The surface this binder covers is a helical stretch rich in charged side chains, bordered by a loop in which two glycines lead into a phenylalanine. It belongs to a DUF7662 domain-containing protein from Alphaproteobacteria, and the binder is a nanobody.

Target sequence: MSKYDPLRRFLRRRGTKDVLLTFNEIERIIGGFLPKAAEAPGWWSNTQSPERNRIQSAAWLDAGYHAEPCKERERIRFRQNIDPK

Starting nanobody: QVQLVESGGGSVQAGGSLRLSCAASGSGFSVTIMGWYRQAPGKQRELVAAIAINGDTKYADFVKGRFTISRDNAKNTVYLQMNSLKPEDTAVYYCKALVIPVANRDVFYDYWGQGTQVTVSS

Modelled complex:
């Protein structure tokens, strides 16, 4: 169980194509604080890697979303990863 | 369902110390984030410090080094140790708790205490 599992459940439950969340809203959802590293856009990367800090991306990727840092600071857009099957 | 009871407020001379406590009572909830906010007369309520269940802390810039937040998860109690108090710290201090019902983790609620007065005299 990752610190970010509540974000995964929230996004999966939401089911909409576009979810805009502030850092404050994400912290309320996870019941904890984002690390200082989250201030860097790269922390929100959608690519998987053997890096240890990728547990956060597993949350939104497993929910079917890609994270997209907004121009405004401390705001993230989650776009549903919809592929025709 | 959840009640927050603050204690430890009062009057103190500048340079003095106070320790605030806030206990969350109730059942059927997980208390995730607890914290302290303050409101001086004519000012907006502002964050002082917050602490997550895993022990991670967050402090307002004006606190820097003077206040320490801690929690006892077994008692659902948060503490604020306030040292080197200044007259500008005079305010009503409010406890806040973010709770998630054990039966339904899809919702969360904010609860606030009634507030405790802190007065710092020159």
């Amino acid at each position: 169980m990752s610190k970010y599992d509540p974000l995964r459940r929230f996004l999966r439950r939401r089911g909409t194509k576009d979810v805009l969340l502030t850092f404050n809203e994400i912290e309320r959802i996870i019941g904890g604080f984002l690390p200082k590293a989250a201030e860097a856009p790269g922390w929100w990367s959608n690519t998987q890697s053997p890096e240890r800090n990728r547990i956060q991306s597993a949350a939104w990727l497993d929910a079917g979303y890609h994270a997209e840092p907004c121009k405004e600071r401390e705001r993230i857009r989650f776009r549903q990863n919809i592929d025709p099957k | 369902q959840v009640q927050l009871v603050e204690s430890g407020g009062g009057s103190v001379q500048a340079g003095g110390s106070l320790r605030l406590s806030c206990a969350a009572s109730g059942s059927g909830f997980s208390v995730t984030i607890m914290g302290w906010y303050r409101q001086a007369p004519g000012k907006q309520r502002e964050l002082v410090a917050a602490i997550a269940i895993n022990g991670d802390t967050k402090y307002a810039d004006f606190v820097k080094g003077r206040f320490t937040i801690s929690r006892d998860n077994a008692k659902n109690t948060v503490y604020l140790q306030m040292n080197s108090l200044k007259p500008e710290d005079t305010a009503v201090y409010y406890c806040k708790a973010l709770v998630i019902p054990v039966a339904n983790r899809d919702v969360f609620y904010d609860y606030w205490g009634q507030g405790t007065q802190v007065t710092v005299s020159s």

Every structure and outcome here comes from computational prediction, not from measured binding. Residues are numbered sequentially along each chain, not by an antibody scheme.

At the start, the nanobody's first two binding loops, CDR1 and CDR2, cover target Gly31, Gly32 and Phe33, while CDR3 lies over target Arg28 and Ile29. Each candidate is made from, and compared with, the baseline, meaning the best design so far.

The first candidate carries L98V, and its predicted effect is neutral. Binder Leu98 in CDR3 rests against target Arg28, and the shorter valine does too, so the extra carbon appears dispensable. The baseline keeps leucine.

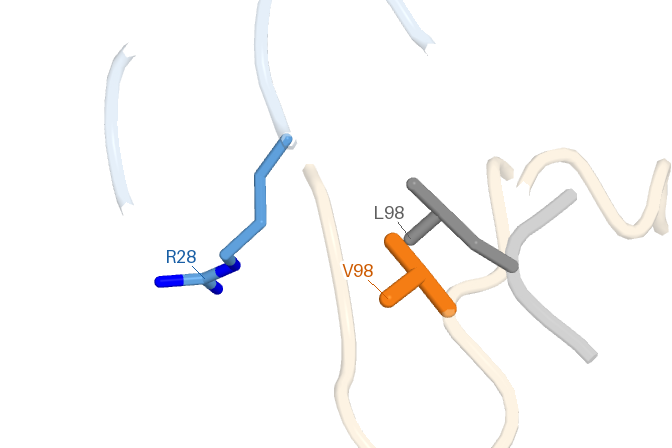
L98V beside target Arg28, with the old side chain gray, the new one orange and target residues blue. Each close-up shows one of several predicted models, with close polar atoms joined by dashes; the description keeps to bonds found in a majority of the models.

With D110N, the predicted effect is negative. Binder Asp110 in CDR3 forms a salt bridge with target Arg28, whereas the mutant cannot be placed reliably on the target. Asparagine has nearly the same shape but no charge, which suggests that the charge is what matters. Aspartate stays.

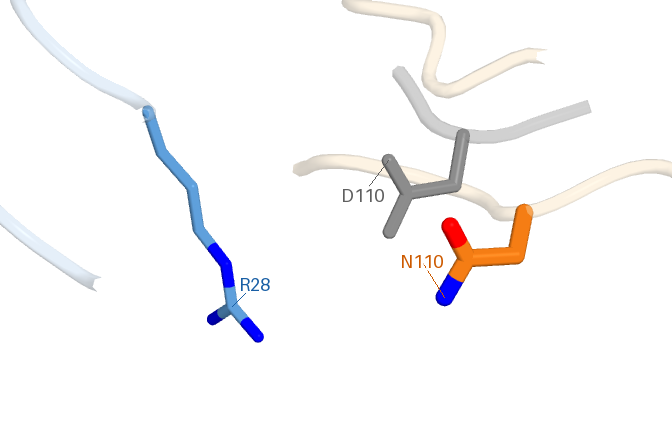
D110N shown with target Arg28.

D56N, in CDR2, has a negative predicted effect. Binder Asp56 pairs with target Lys3 and leans on target Phe33, and with asparagine the binding arrangement becomes uncertain. Losing the attraction to lysine is the likely cause, and the mutation is dropped.

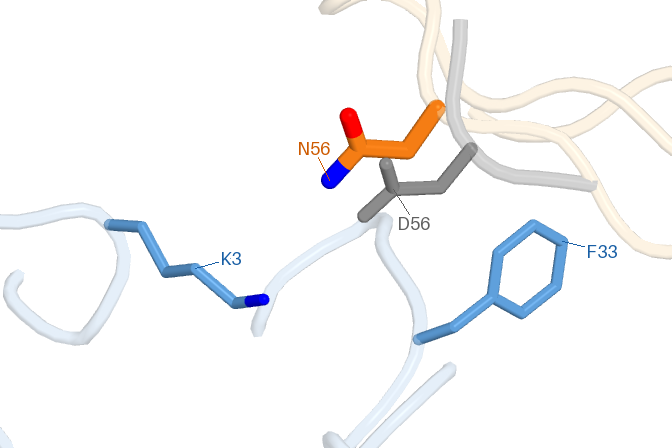
D56N shown with target Lys3 and Phe33.

Next comes T32S in CDR1, whose predicted effect is positive. Binder Thr32 sits against target Gly31, while serine, one methyl group smaller, only grazes it. A smaller residue may fit more easily near the target backbone, though the lighter contact does not itself explain the gain. Ser32 enters the baseline.

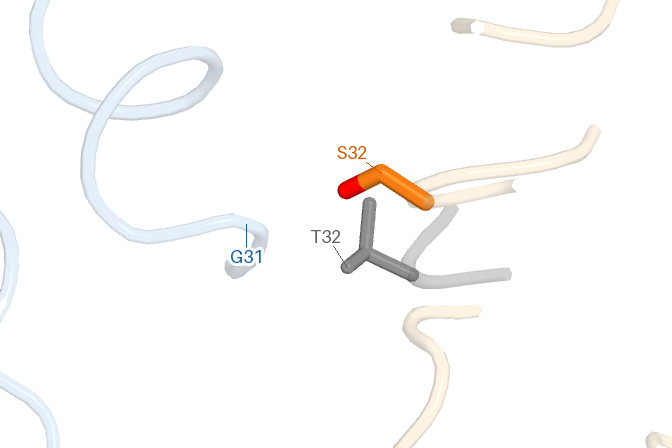
T32S beside target Gly31.

For L98Y, the predicted effect is neutral. Tyrosine lies against target Arg28 as leucine does. Elsewhere, binder Ser32 gains contact with that arginine and a hydrogen bond to its backbone, and binder Ile33 trades target Gly31 for Glu27. Binder Ala50 leaves target Phe33, and binder Lys96 is no longer near the like charge of Arg28. These shifts bring no net advantage, so leucine remains.

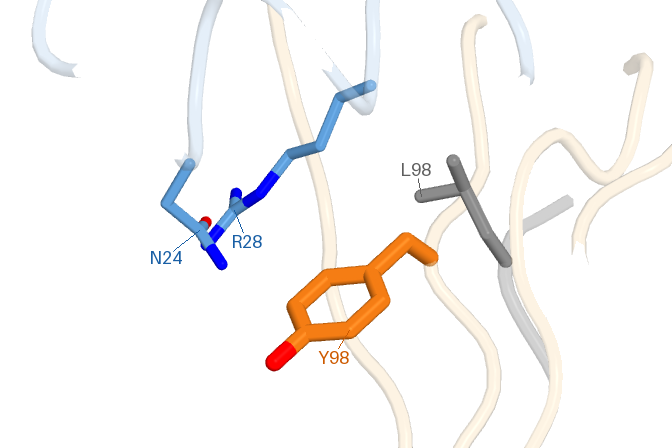
L98Y with target Asn24 and Arg28.

The CDR3 mutation D106F has a strongly negative predicted effect. In the baseline, binder Asp106 makes a salt bridge with target Arg13. A phenyl ring cannot supply that charge pairing, which may be why the model finds no dependable placement for this candidate. It is set aside.

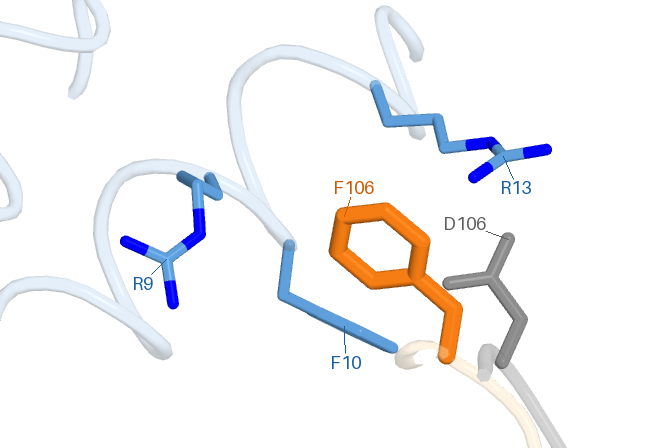
D106F with target Arg9, Phe10 and Arg13.

The predicted effect of D56E is neutral. Glutamate preserves the salt bridge to target Lys3 and also touches target Phe33. Read alongside D56N, this suggests that the position needs a negative charge but tolerates extra length. The baseline retains Asp56.

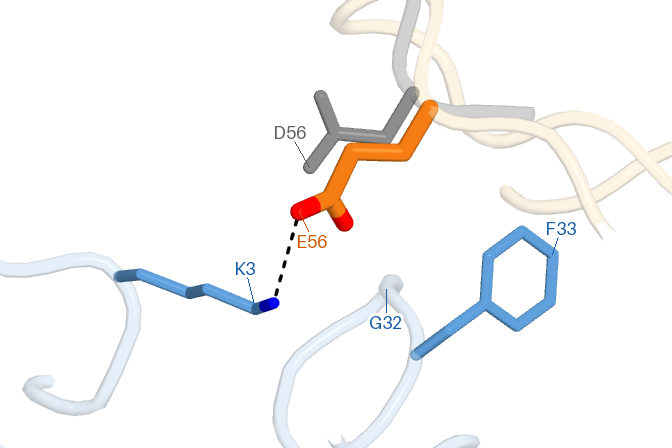
D56E with target Lys3, Gly32 and Phe33.

P101G changes CDR3, and the predicted effect is positive. Neither proline nor glycine keeps a consistent contact with the target. Elsewhere, binder Ser32 now meets target Arg28 and hydrogen-bonds to its backbone, binder Ile33 moves from target Gly31 to Glu27, binder Ala50 leaves target Phe33, and binder Lys96 is no longer close to Arg28. Glycine's flexibility may let the loop settle better. However, the same shifts accompany the neutral L98Y, so they cannot fully explain the gain. Gly101 is carried forward.

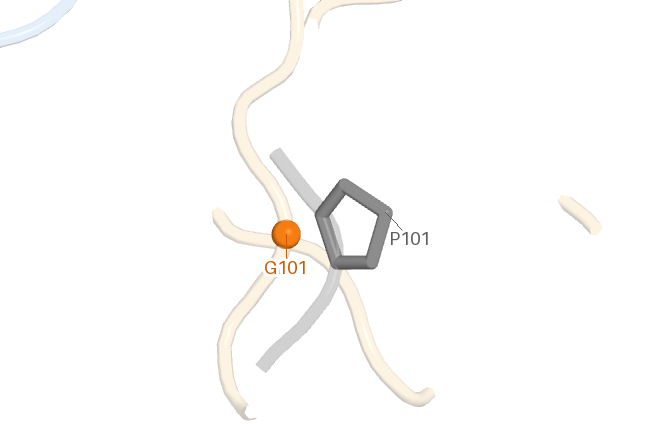
P101G, with the old binder laid onto the new pose and no target residue near enough to draw.

For S32I, the predicted effect is strongly negative. Binder Ser32's hydrogen bond to the backbone of target Arg28 disappears, and isoleucine only brushes Arg28 and Gly31. Binder Ile33, Ile100 and Phe108 also lose their respective contacts with target Glu27, Ile29 and Glu25. The bulkier, nonpolar residue seems to disturb the fit well beyond its own site, and serine stays.

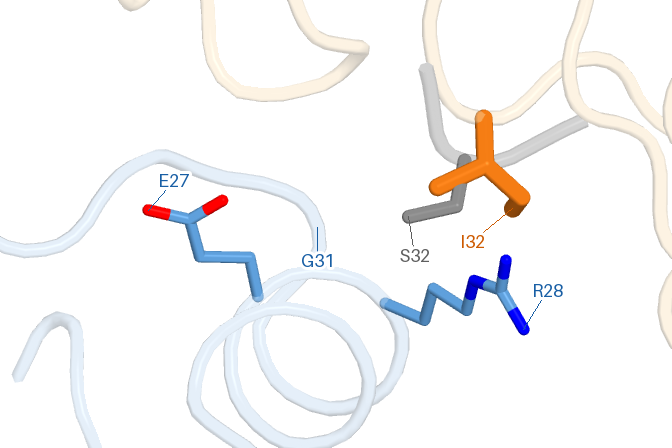
S32I with target Glu27, Arg28 and Gly31.

In CDR2, N54Y gives a negative predicted effect. Binder Asn54 nestles against target Gly31, their backbones joined by a hydrogen bond, while tyrosine holds no lasting contact. Binder Ser32 loses its hold on target Arg28, binder Ile33 slips from target Glu27 back to Gly31, and binder Ala50 regains target Phe33. The large ring may be incompatible with this close backbone approach. Asn54 is retained.

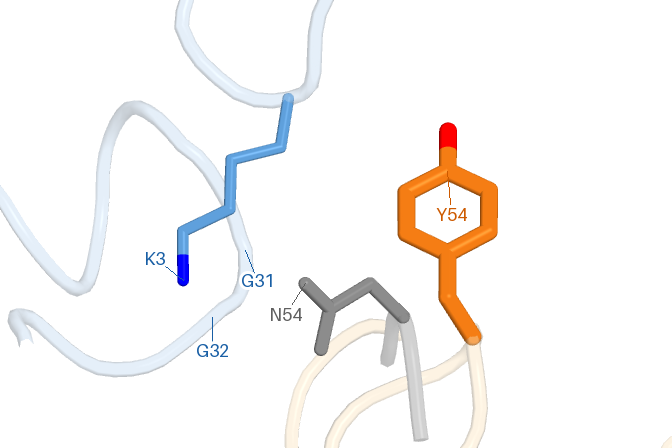
N54Y with target Lys3, Gly31 and Gly32.

The pair I33Y+Y109R has a strongly negative predicted effect. Binder Ile33 normally fits against target Glu27, Arg28 and Phe33, and the backbone of binder Tyr109 hydrogen-bonds to Arg28. The double mutant yields no trustworthy arrangement. Tyrosine could crowd the first site, or the new arginine could repel target Arg28, but the two causes cannot be separated. Neither mutation is kept.

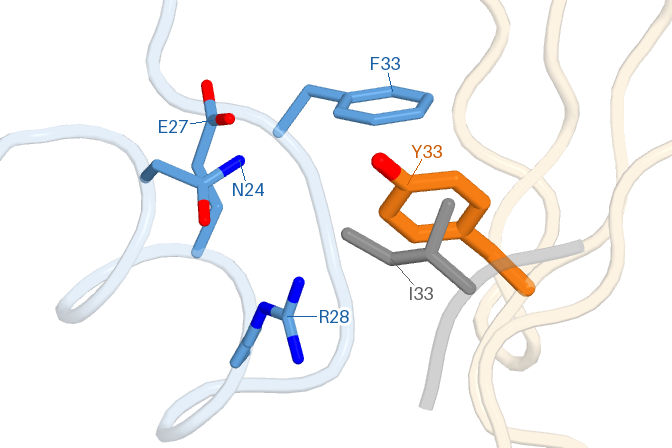
I33Y with target Asn24, Glu27, Arg28 and Phe33.

When CDR3 receives V99E+F108S, the predicted effect is strongly negative. Binder Val99 only skims target Arg28, but binder Phe108 spreads across target Glu25, Arg28 and Ile29. With both replaced, the nanobody's position is uncertain. Losing the aromatic surface is a plausible cause, although the added charge could also contribute. The baseline stands.

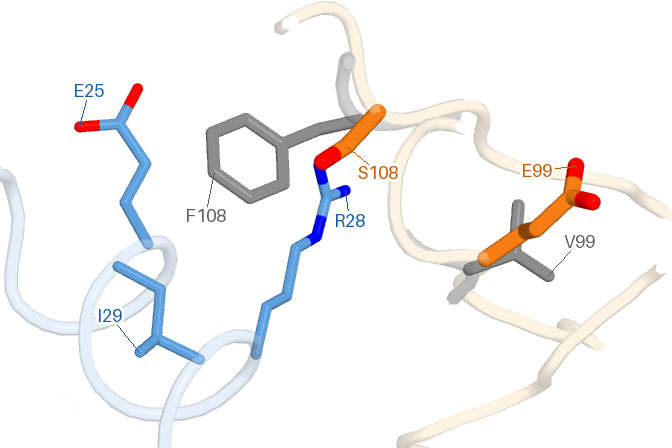
V99E+F108S with target Glu25, Arg28 and Ile29.

S32T+T57Y comes out neutral in predicted effect. Threonine keeps a hydroxyl at binder position 32, along with the contact to target Arg28 and the hydrogen bond to its backbone. Binder residue 57 grazes target Phe33 before and after, and binder Ala50 gains contact with that ring. Threonine thus seems acceptable in this setting, despite the earlier gain from T32S. The pair is not adopted.

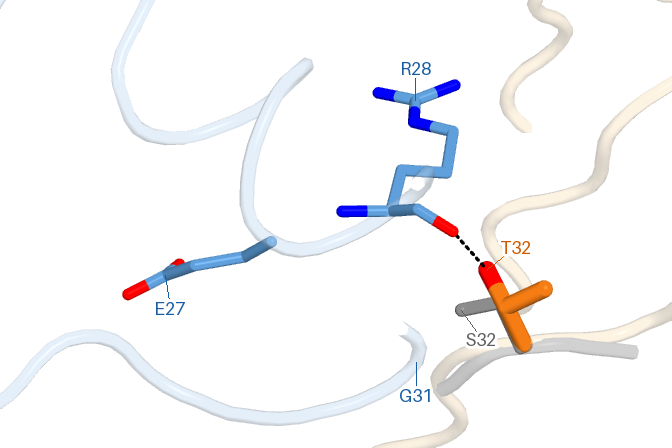
S32T with target Glu27, Arg28 and Gly31.

Two neighboring mutations, S32D+I33L, have a strongly negative predicted effect. Leucine keeps isoleucine's contacts with target Glu27, Arg28 and Phe33. Aspartate still touches Arg28 but lacks serine's hydrogen bond to its backbone. Binder Asp56 also loses a hydrogen bond to the backbone of target Phe33, while binder Ile100 gains contact with Arg28. A carboxylate cannot donate a hydrogen bond as a hydroxyl can, making S32D the likelier culprit, though it is not tested alone. Both are discarded.

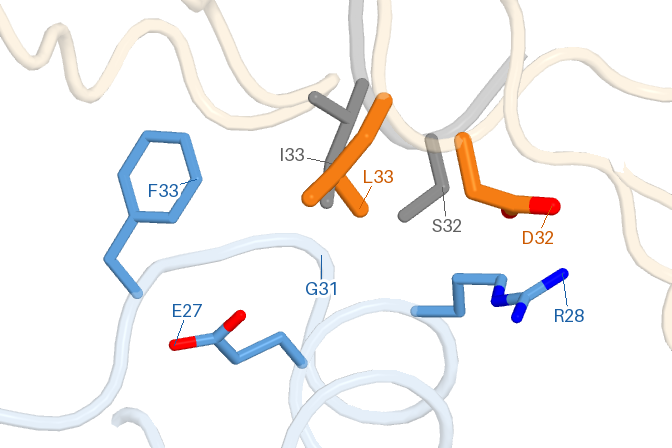
S32D+I33L with target Glu27, Arg28, Gly31 and Phe33.

With A52G, the predicted effect is neutral. Binder Ala52 sits against target Gly32 and Phe33, while glycine makes only light contact with these and Gly31. Binder Ala50 gains target Phe33 and binder Ile53 forms a backbone-to-backbone hydrogen bond with Gly31, but binder Ile100 loses target Ile29. Gains and losses may cancel, and alanine stays.

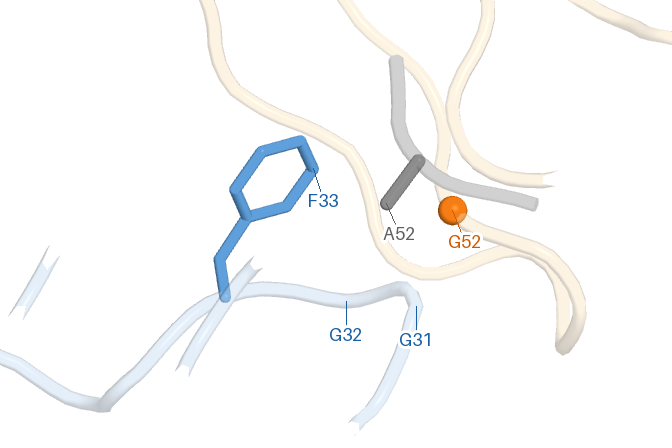
A52G with target Gly31, Gly32 and Phe33.

The candidate T57Y+V99T has a positive predicted effect. Binder Tyr57, like the threonine before it, scarcely reaches target Phe33. Binder Thr99 hydrogen-bonds through its backbone to target Arg28, which valine only skims. Because the bond uses the backbone, any help from threonine is probably indirect, through the shape of the loop. The neutral S32T+T57Y hints that V99T matters, but neither mutation is isolated. Both join the baseline.

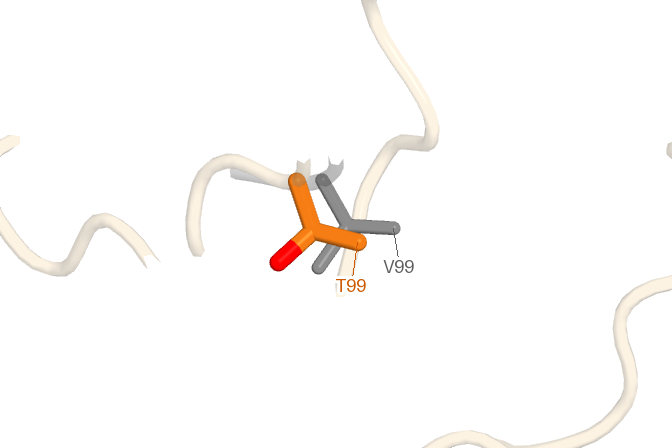
V99T, with no target residue near enough to draw.

S32I is tried on this baseline, and its predicted effect is negative. Isoleucine now rests against target Arg28 and Gly31, but serine's hydrogen bond is lost, as is the contact between binder Ile100 and target Ile29. Nonpolar contact apparently cannot replace the small hydroxyl side chain, so Ser32 remains.

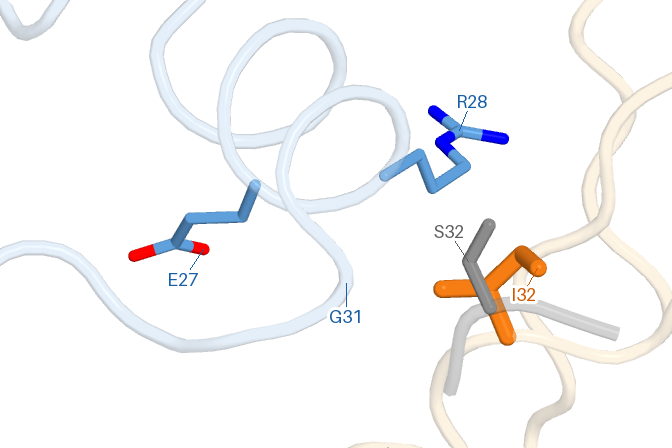
S32I beside target Glu27, Arg28 and Gly31.

The predicted effect of I53L in CDR2 is neutral. Both isomers lie against target Gly31, and the leucine variant adds a hydrogen bond between the two backbones. An extra modelled bond need not improve the interface as a whole, and Ile53 is kept.

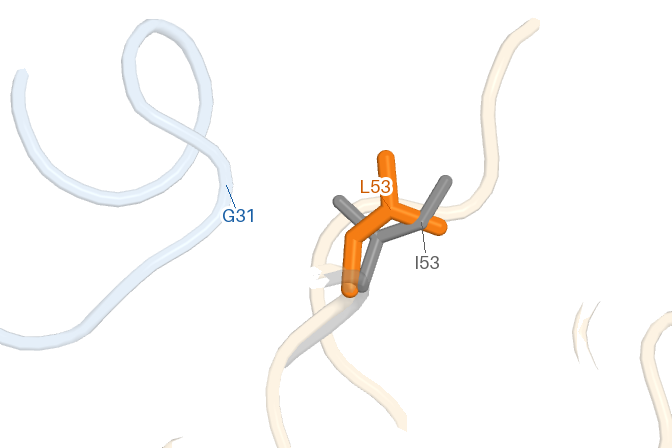
I53L beside target Gly31.

The best design overall carries T32S+T57Y+V99T+P101G. Relative to the starting nanobody, their combined predicted effect is strongly positive, and the interface is modelled with moderate confidence.

Final nanobody: QVQLVESGGGSVQAGGSLRLSCAASGSGFSVSIMGWYRQAPGKQRELVAAIAINGDYKYADFVKGRFTISRDNAKNTVYLQMNSLKPEDTAVYYCKALTIGVANRDVFYDYWGQGTQVTVSS

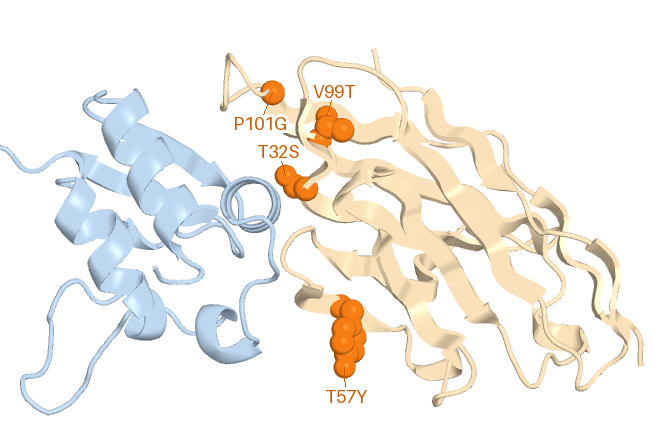
The whole final complex, with the target pale blue, the binder pale orange and side chains that differ from the start as orange spheres.

The predictions favor a binder that surrounds target Arg28. Binder Asp110 pairs with its charge, Ser32 hydrogen-bonds to its backbone, the backbones of Thr99 and Tyr109 bond to it, and Leu98 and Phe108 lie against it. Position 32 does best with a small hydroxyl-bearing residue, while position 98 accepts valine, leucine or tyrosine. Keeping a broad aromatic side chain at 108 looks prudent, though that evidence comes from a paired mutation.

They also favor acidic residues at binder position 56, where aspartate or glutamate reaches target Lys3, and at 106, where aspartate pairs with target Arg13 early on and Arg14 in the final model. Over the target's Gly31 to Phe33 loop, binder Ile33, Ala52, Ile53 and Asn54 provide a close fit with small or medium side chains. Glycine is preferred to proline at binder position 101, and Tyr57 and Thr99 are favored as a pair.

The changes to avoid, by these predictions, are removing the negative charge at binder position 56, 106 or 110, placing isoleucine at 32 or tyrosine at 54, and introducing I33Y+Y109R, V99E+F108S or S32D+I33L.